# Designing a Binder for a Papain-Family Protease Domain: Questions and Answers

The target is a papain-type cysteine protease domain from the rotifer Rotaria: MPVHIGEKLYKRAPTNDEVALKTLLRKHGPMFIAFNVGNQKSASSLQIDISKIFNSYSSGIFDVPGCNERPLQNHAMLLVGYGHDKITGLDYWKVKNSWSTRWGENGFIRIRRGVNMGGIATNAYYIGSLSLS

The starting binder is a 77-residue miniprotein: MDDDDDEFFWSFNSAKELKRLFRILEELLGELEEEIGKTKDPKELEELNQEYQFLKSFLESVEDVSEDDEDDDDDSD

Here is the predicted structure of the unmutated complex.
Amino acid sequence: MPVHIGEKLYKRAPTNDEVALKTLLRKHGPMFIAFNVGNQKSASSLQIDISKIFNSYSSGIFDVPGCNERPLQNHAMLLVGYGHDKITGLDYWKVKNSWSTRWGENGFIRIRRGVNMGGIATNAYYIGSLSLS
Amino acid sequence: MDDDDDEFFWSFNSAKELKRLFRILEELLGELEEEIGKTKDPKELEELNQEYQFLKSFLESVEDVSEDDEDDDDDSD
């Protein structure tokens, strides 16, 4: 009996490669990403601080020094786009969080692009059969 | 300042785009469920279940994006 062994319906983006992430996003549609949103119960003061900042995020470009130093990705989100903010001069990713439209920018967050913020490119996946481009 | 790489967004501002994404993901999950039901080899079954759980997580992430719009879903398409 023919079985589709080993061929996955989803594929992993090259690890920690934000240039590849940008290309794959345009070609294959929205991407499943994992992000470090901190941990209130951590022994690490950095993880506690990240948790406070992320939970209270309301607008702007998320740019937290040290967020990528411990690439513990503990939260799944949907990567939908990218851009450049002329006011701050920062490139960003646009990502949909799952904490309702009351959080962030109508349920979205802009995350600084180019520094693997929060490990955004570390465990990113796309669905190979979508063909949305 | 070049703008060919300046910004790009998949449009999730309409219920139609979200419903299309949901439909695709649900179809993929359905295909995996069928393949899981036909599969007897334990190693192959483990791989299929891993794919299923990954796509289910993905659907749950997308599902929250659409919740505020789906209450007025009069999908006439």
């Amino acid at each position: 009996m023919p079985v589709h062994i080993g061929e996955k319906l989803y594929k992993r983006a090259p690890t920690n490669d934000e240039v590849a992430l940008k290309t794959l996003l345009r070609k294959h549609g929205p991407m499943f990403i994992a992000f470090n949103v901190g941990n209130q119960k951590s022994a690490s003061s950095l993880q506690i601080d990240i948790s406070k900042i992320f939970n209270s995020y309301s607008s702007g470009i998320f740019d937290v020094p040290g967020c990528n130093e411990r690439p513990l990705q503990n939260h799944a989100m949907l990567l939908v786009g990218y851009g450049h903010d002329k006011i701050t001069g920062l490139d960003y990713w646009k990502v949909k969080n799952s904490w309702s439209t009351r959080w962030g920018e109508n349920g979205f967050i802009r995350i600084r692009r180019g520094v693997n913020m929060g490990g955004i490119a570390t465990n990113a996946y796309y669905i190979g059969s979508l063909s949305l481009s | 300042m070049d703008d060919d790489d300046d910004e790009f967004f998949w449009s999730f501002n309409s219920a139609k785009e979200l419903k299309r994404l949901f439909r695709i993901l649900e179809e993929l999950l359905g295909e995996l469920e069928e393949e899981i039901g036909k599969t007897k080899d334990p190693k192959e079954l483990e791989e299929l279940n891993q794919e299923y759980q990954f796509l289910k997580s993905f659907l749950e992430s997308v599902e929250d994006v659409s919740e505020d719009d789906e209450d007025d879903d009069d999908d006439s398409d």

The site on the target combines greasy and charged surface. I5, G6, L9 and Y10 lie near the start of the chain, L25 and R26 on a helix, and F32, A76, M77, V80 and Y82 on strands. K94 and K96 add positive charge, and the loop from L130 to S133 lies near the end of the chain. Everything below, structures and outcomes alike, is computed by a structural model rather than measured: likely, but unverified.

## Y82, F32 and the K96 strand

Q: The model cannot place the starting binder reliably, so its contacts are unknown. Three changes come together: E7→G/F8→Y in the first loop and F58→I in helix 3. True or false: relative to the parent sequence, E7→G/F8→Y/F58→I would favor binding to the target.

A: True, by prediction, and the changes are carried forward. The binder now has a modelled position. Y8 lies against the target's L25, R26 and Y82, and its backbone hydrogen-bonds to the backbone of Y82. I58 sits on F32, A76 and M77, while G7 only grazes R26, Y82 and G83. Removing a charge and adding a compact greasy side chain probably suits this surface, but the three effects cannot be separated.

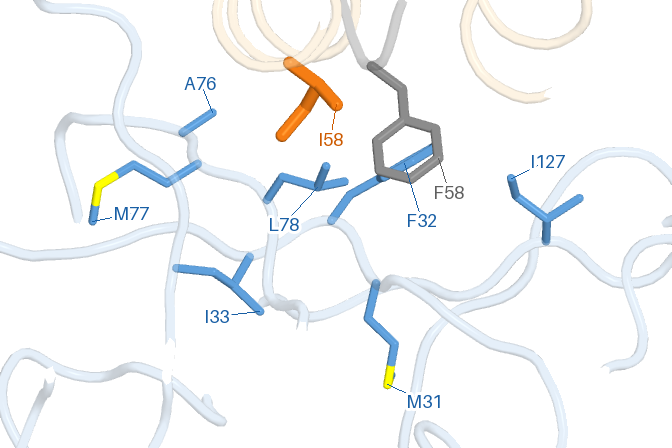
The F58→I change near the target's F32, A76 and M77, with the old side chain in gray, the new one in orange and the target's residues in blue. Here and below, any dashes link polar atoms that lie close in one sampled model; the text goes by what most predictions agree on, which may be fewer bonds.

Q: All three of the next changes are in helix 3: L55→W/E60→I/D64→G. L55 touches the target's Y10 and F32, and E60 lightly brushes S98. D64 forms a salt bridge with K96, contacts S98 and S100, and hydrogen-bonds to the backbone of S100. Does this set leave the target bound more firmly than the parent sequence does?

A: Yes, more firmly, the model predicts, and the design becomes the parent sequence. W55 keeps Y10 and F32, I60 now rests on S98, and G64 retains only a slight contact with K96. Elsewhere E27 reaches L9, L28 reaches G6 and E31 pairs with K8, while L21, L25 and E51 each lose a contact. The larger greasy surface of W55 and I60 may outweigh the lost salt bridge.

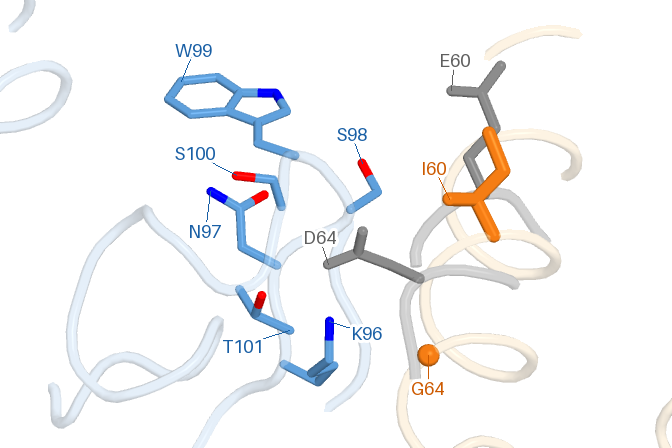
The D64→G and E60→I changes beside the target's K96, S98 and S100.

## The patch from F32 to Y125, and the I5 helix

Q: In the binder, Y8 touches L25, R26 and Y82 and pairs with Y82 through its backbone. L32, in helix 2, lies on I5, and F54, in helix 3, covers F32, I33, A34, A76 and Y125. Could Y8→V/L32→Q/F54→L weaken the interaction with the target?

A: Yes, it likely weakens it, and by a large margin; the parent sequence stays. The model loses its confident placement, so there are no new contacts to read. Two aromatic rings and one greasy contact disappear at once, which may be too much to give up, though no single change can be blamed.

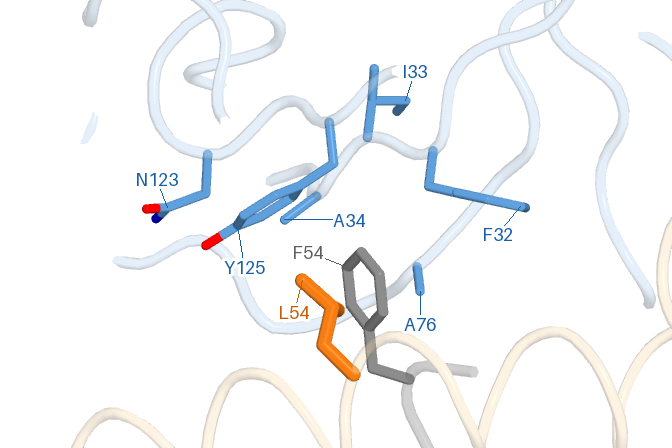
The F54→L change near the target's F32, A76 and Y125.

Q: D4, in helix 1, has no steady contact with the target. L28, in helix 2, touches G6, L9 and Y10, and F54 covers the F32 to Y125 patch. True or false: relative to the parent sequence, D4→H/L28→N/F54→L would favor binding to the target.

A: False; it is predicted to disfavor binding strongly, and the parent sequence is kept. Again no dependable position emerges. N28 puts a polar group where a greasy one met L9, and L54 lacks the aromatic ring, so either may contribute.

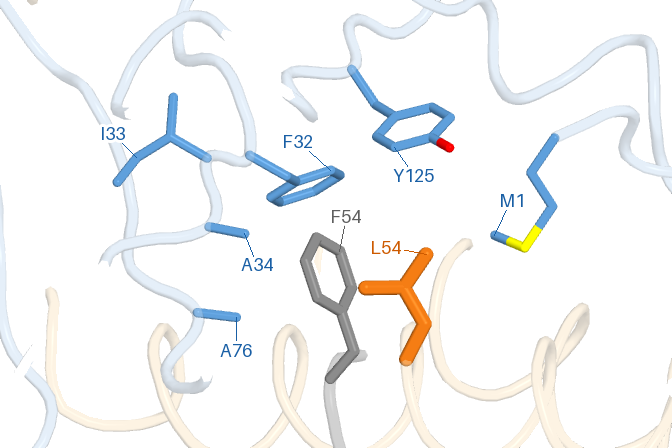
The F54→L change near the target's F32, I33, A76 and Y125.

Q: Y8 holds its place by L25, R26 and Y82, while L32 and E35, both in helix 2, lie against I5. Does Y8→P/L32→D/E35→F leave the target bound more firmly than the parent sequence does?

A: No, far less firmly, according to the model, so the parent sequence is unchanged. The complex has no reliable modelled form. Proline has no backbone N–H to offer a strand, and D32 brings charge to greasy I5; both are plausible causes, but they arrive together with F35.

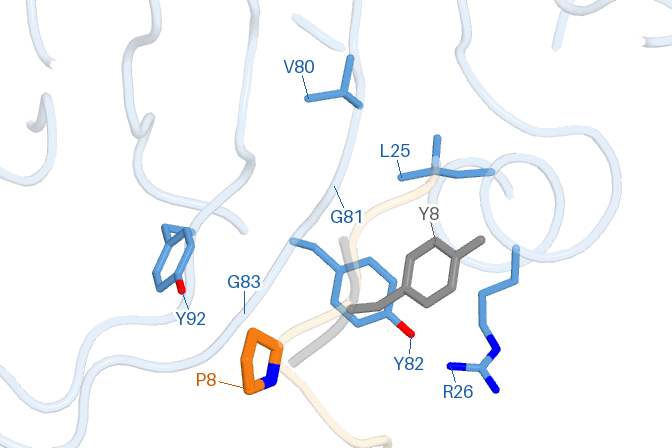
The Y8→P change near the target's L25, R26 and Y82.

## The L130 loop, K96 and the Y10 side

Q: Helix 2 of the binder brings E17 into slight contact with L132 and sets R20 on L130. In helix 3, S61 touches K96 and hydrogen-bonds to its backbone. Could E17→D/R20→F/S61→Q weaken the interaction with the target?

A: Yes, the model expects much weaker binding, and the parent sequence remains. The new residues have no contacts that can be trusted. Q61 is bulkier than serine and may fit poorly beside K96, but the other two changes could matter as much.

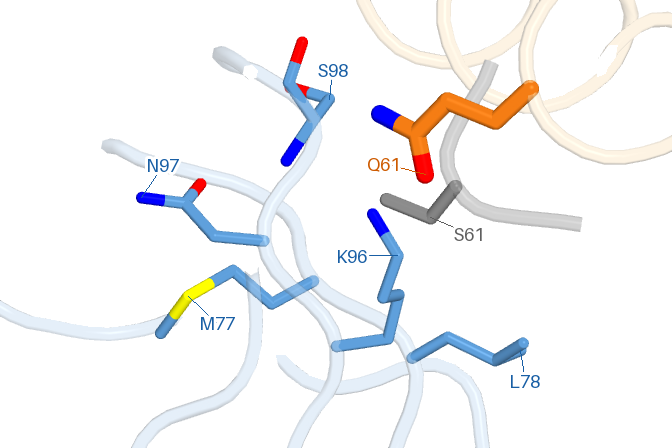
The S61→Q change laid onto the earlier design's pose, near the target's K96 and S98.

Q: E17 grazes L132, L21 (helix 2) rests on F32, and F54 covers F32, I33, A34, A76 and Y125. True or false: relative to the parent sequence, E17→D/L21→A/F54→L would favor binding to the target.

A: False; binding is predicted to suffer badly, and the parent sequence carries on. The model offers no firm arrangement for this design. A21 and L54 both shrink the greasy surface facing F32, a likely reason for the loss, although their shares are unknown.

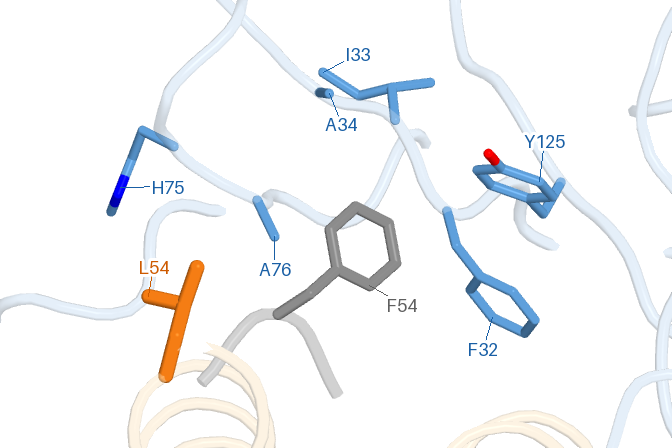
The F54→L change laid onto the earlier design's pose, near the target's F32, A76 and Y125.

Q: L28 touches G6, L9 and Y10, L48 (helix 3) touches I5, and W55 lies on Y10 and F32. Does L28→I/L48→Y/W55→Y leave the target bound more firmly than the parent sequence does?

A: No, much less firmly, by prediction; nothing is carried forward. The position of the binder becomes uncertain. All three replacements are still largely greasy or aromatic, so lost greasiness alone is a weak explanation. A poorer fit of size and shape is possible.

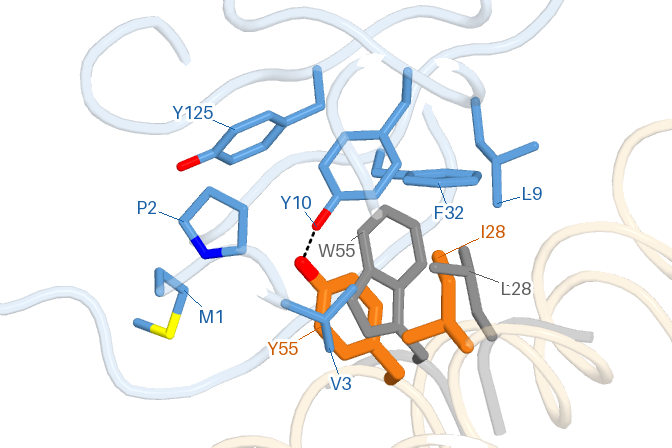
The L28→I and W55→Y changes near the target's L9, Y10 and F32.

## The strand from V80 to Y82

Q: W10, in the first loop, lies on G29 and P30 and pairs with V80 backbone to backbone. E17 brushes L132, and E51, in helix 3, contacts H4 and hydrogen-bonds to it. Could W10→E/E17→F/E51→K weaken the interaction with the target?

A: Unlikely; predicted binding stays about the same, and the parent sequence is retained. E10 forms a salt bridge with K94, F17 covers P30, L130 and L132, and K51 hydrogen-bonds to the backbone of V3. The binder's F9 also takes over from Y8 at L25, R26 and the backbone of Y82. These gains and losses may roughly cancel.

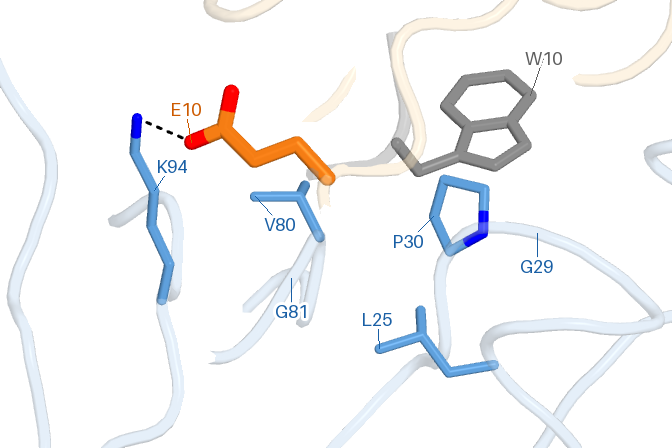
The W10→E change near the target's G29, P30, V80 and K94.

Q: Y8 again sits by L25, R26 and Y82, E47 (helix 3) grazes V3, and F54 covers the F32 to Y125 patch. True or false: relative to the parent sequence, Y8→W/E47→F/F54→M would favor binding to the target.

A: False; it would strongly disfavor binding, the model suggests, and the parent sequence holds. No trustworthy contacts remain. M54 is greasy but not aromatic, which may matter beside F32 and Y125, though W8 and F47 could share the cause.

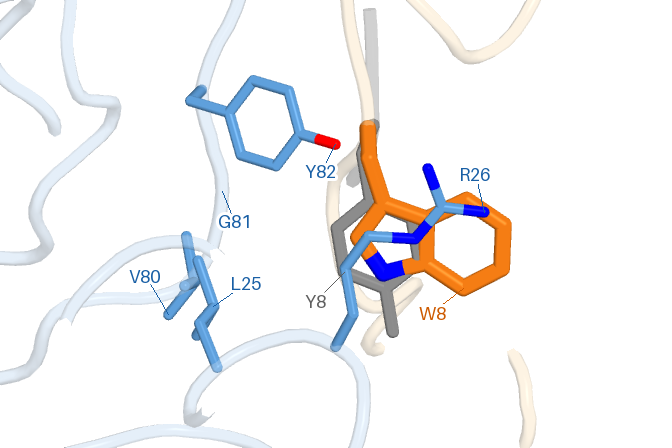
The Y8→W change near the target's L25, R26 and Y82.

Q: This set pairs the same loop change with two in helix 3. Y8 contacts L25, R26 and Y82, E51 hydrogen-bonds to H4, and S61 hydrogen-bonds to the backbone of K96. Does Y8→W/E51→Q/S61→E leave the target bound more firmly than the parent sequence does?

A: No, far less firmly, as computed, and the parent sequence does not move. The binding position is lost in the model. E61 could in principle attract K96, so charge does not explain the result; the larger W8 and E61 may simply fit badly.

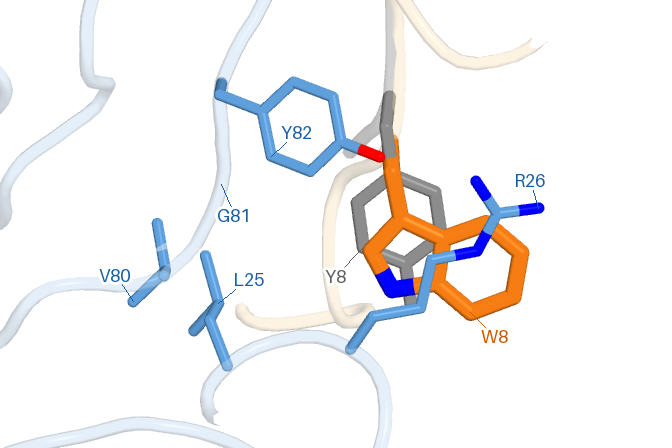
The Y8→W change near the target's L25, R26 and Y82.

Q: F9 rests on V80 and K94, while S11, also in the first loop, and K38, in helix 2, have no steady contact with the target. Could F9→Y/S11→V/K38→N weaken the interaction with the target?

A: Unlikely; it should strengthen it, by prediction, and the design becomes the parent sequence. Y9 replaces Y8 at L25, R26 and Y82 and makes the backbone pairing with Y82. V11 covers L25, G29, P30 and V80 and pairs with the backbone of V80, and W10 gains V80 and F108. N38 still touches nothing. The added greasy contact of V11 is a likely help, though not isolated.

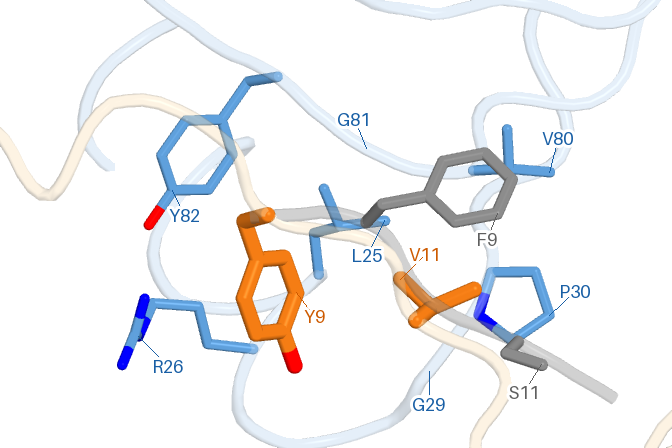
The F9→Y and S11→V changes near the target's L25, P30, V80 and Y82.

## Helix 3 over F32, A76 and K96

Q: F54 covers F32, I33, A76 and Y125, and I58 covers F32, A76 and M77. S61 touches K96 and hydrogen-bonds to the backbones of K96 and S98. True or false: relative to the parent sequence, F54→L/I58→A/S61→P would favor binding to the target.

A: False; the model predicts a large loss, and the parent sequence stands. It can no longer place the binder with confidence. Two greasy side chains shrink, and proline tends to disrupt a helix, so several causes are plausible at once.

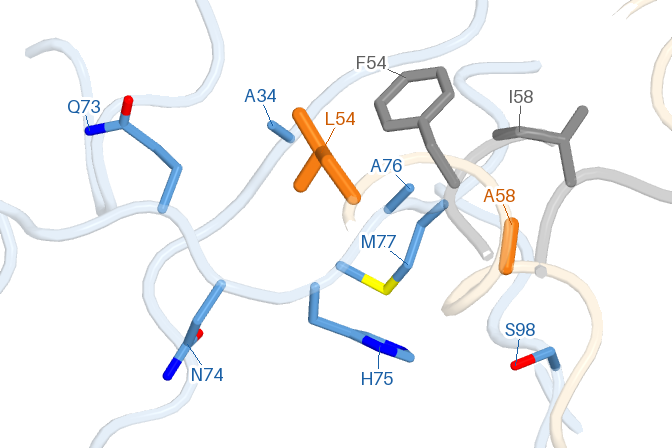
The F54→L and I58→A changes near the target's A34, A76 and M77.

Q: N13, in the first loop, has no steady contact. E51 touches P2 and hydrogen-bonds to Y10, and W55 lies on Y10 and F32. Does N13→A/E51→K/W55→F leave the target bound more firmly than the parent sequence does?

A: No, considerably less firmly, it is predicted, and the changes are dropped. The modelled complex is no longer dependable. F55 keeps an aromatic ring but is smaller than tryptophan, which may cost contact with Y10 and F32; the part played by K51 is unclear.

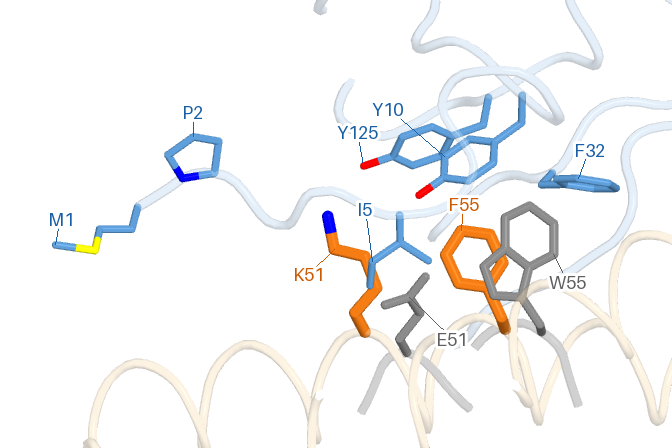
The W55→F and E51→K changes near the target's P2, Y10 and F32.

Q: E31, in helix 2, has no steady contact, and S57, in helix 3, lies on A76. S61 touches K96 and hydrogen-bonds to the backbones of K96 and S98. Could E31→N/S57→T/S61→A weaken the interaction with the target?

A: Unlikely; predicted binding improves, and this design becomes the parent sequence. N31 now touches I5, T57 stays on A76, and A61 rests on K96 and S98 without the hydrogen bonds. L28 regains G6, and E35 hydrogen-bonds to the backbone of I5. The new contacts around I5 may repay what S61 gives up.

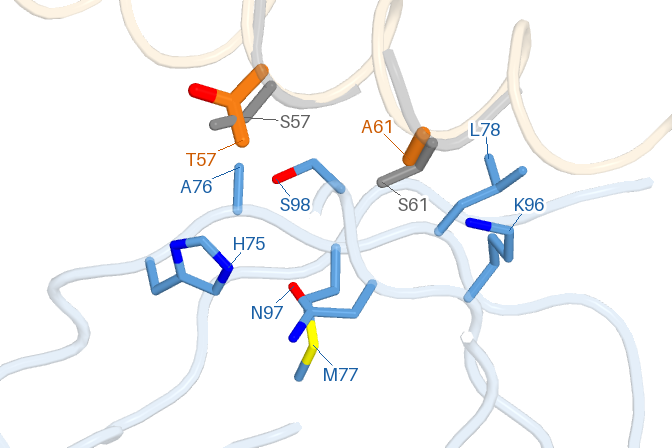
The S61→A and S57→T changes near the target's A76, K96 and S98.

## The P30 and L132 loops

Q: E17 lies on L132 and S133 and hydrogen-bonds to the backbone of S133, while N13 and D72, both in loops, have no steady contact. True or false: relative to the parent sequence, N13→A/E17→W/D72→A would favor binding to the target.

A: False; it is predicted to disfavor binding by a wide margin, so the parent sequence is kept. This time the new contacts can be read. W17 covers G29, P30, L130 and L132, A13 grazes L132, and A72 touches nothing. Yet Y9 loses L25, L28 loses G6 and N31 loses I5. Those losses may contribute, but the contacts do not fully explain so large a drop.

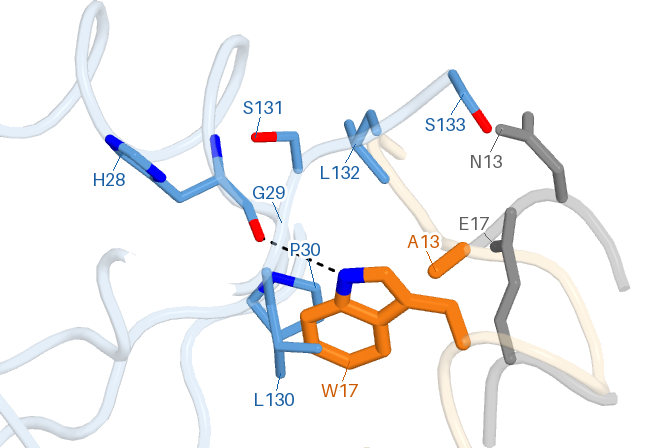
The E17→W and N13→A changes near the target's P30, L130, L132 and S133.

The best design overall is the parent sequence left standing, the one that gained N31, T57 and A61, and it is predicted to bind far better than the starting binder: MDDDDDGYYWVFNSAKELKRLFRILEELLGNLEEEIGNTKDPKELEELNQEYQFWKTILIAVEGVSEDDEDDDDDSD

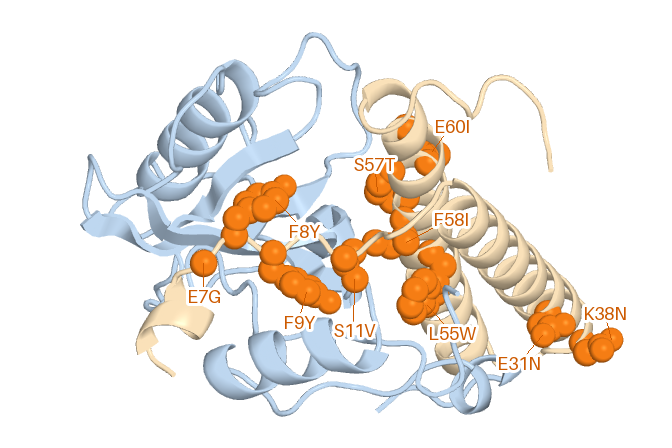
The whole final complex, with the target in pale blue, the binder in pale orange and the side chains that differ from the start shown as orange spheres.

## What this target wants from a binder

The predictions favor a greasy, partly aromatic core in helix 3. F54 covers F32, I33, A34, A76 and Y125, and every design that replaces it with leucine or methionine fares far worse, though always alongside other changes. W55 suits Y10 and F32; tyrosine and phenylalanine there appear only in failing sets. I58 fits F32, A76 and M77. At position 61, near K96 and S98, small alanine appears in an improved design, while glutamine, glutamate and proline appear only in much weaker ones.

In the first loop, the predictions favor an aromatic residue beside L25, R26 and Y82, with its backbone paired to Y82. Position 8 or 9 can supply it, and Y9 does so in the final design, where Y8 instead hydrogen-bonds to K94. V11 adds greasy contact near P30 and V80.

In helix 2, greasy residues suit the target's first helix: L28 meets G6, L9 and Y10, and polar replacements at L32 occur only in failing designs. E17 is less settled: phenylalanine is tolerated in one set, while tryptophan accompanies a large loss in another.

The model's advice is to avoid trimming the large greasy side chains over F32, to avoid bulk at position 61, and not to assume that more contact at one spot means better binding overall. Because the changes come in groups, each of these lessons is a tendency, not a proven single effect.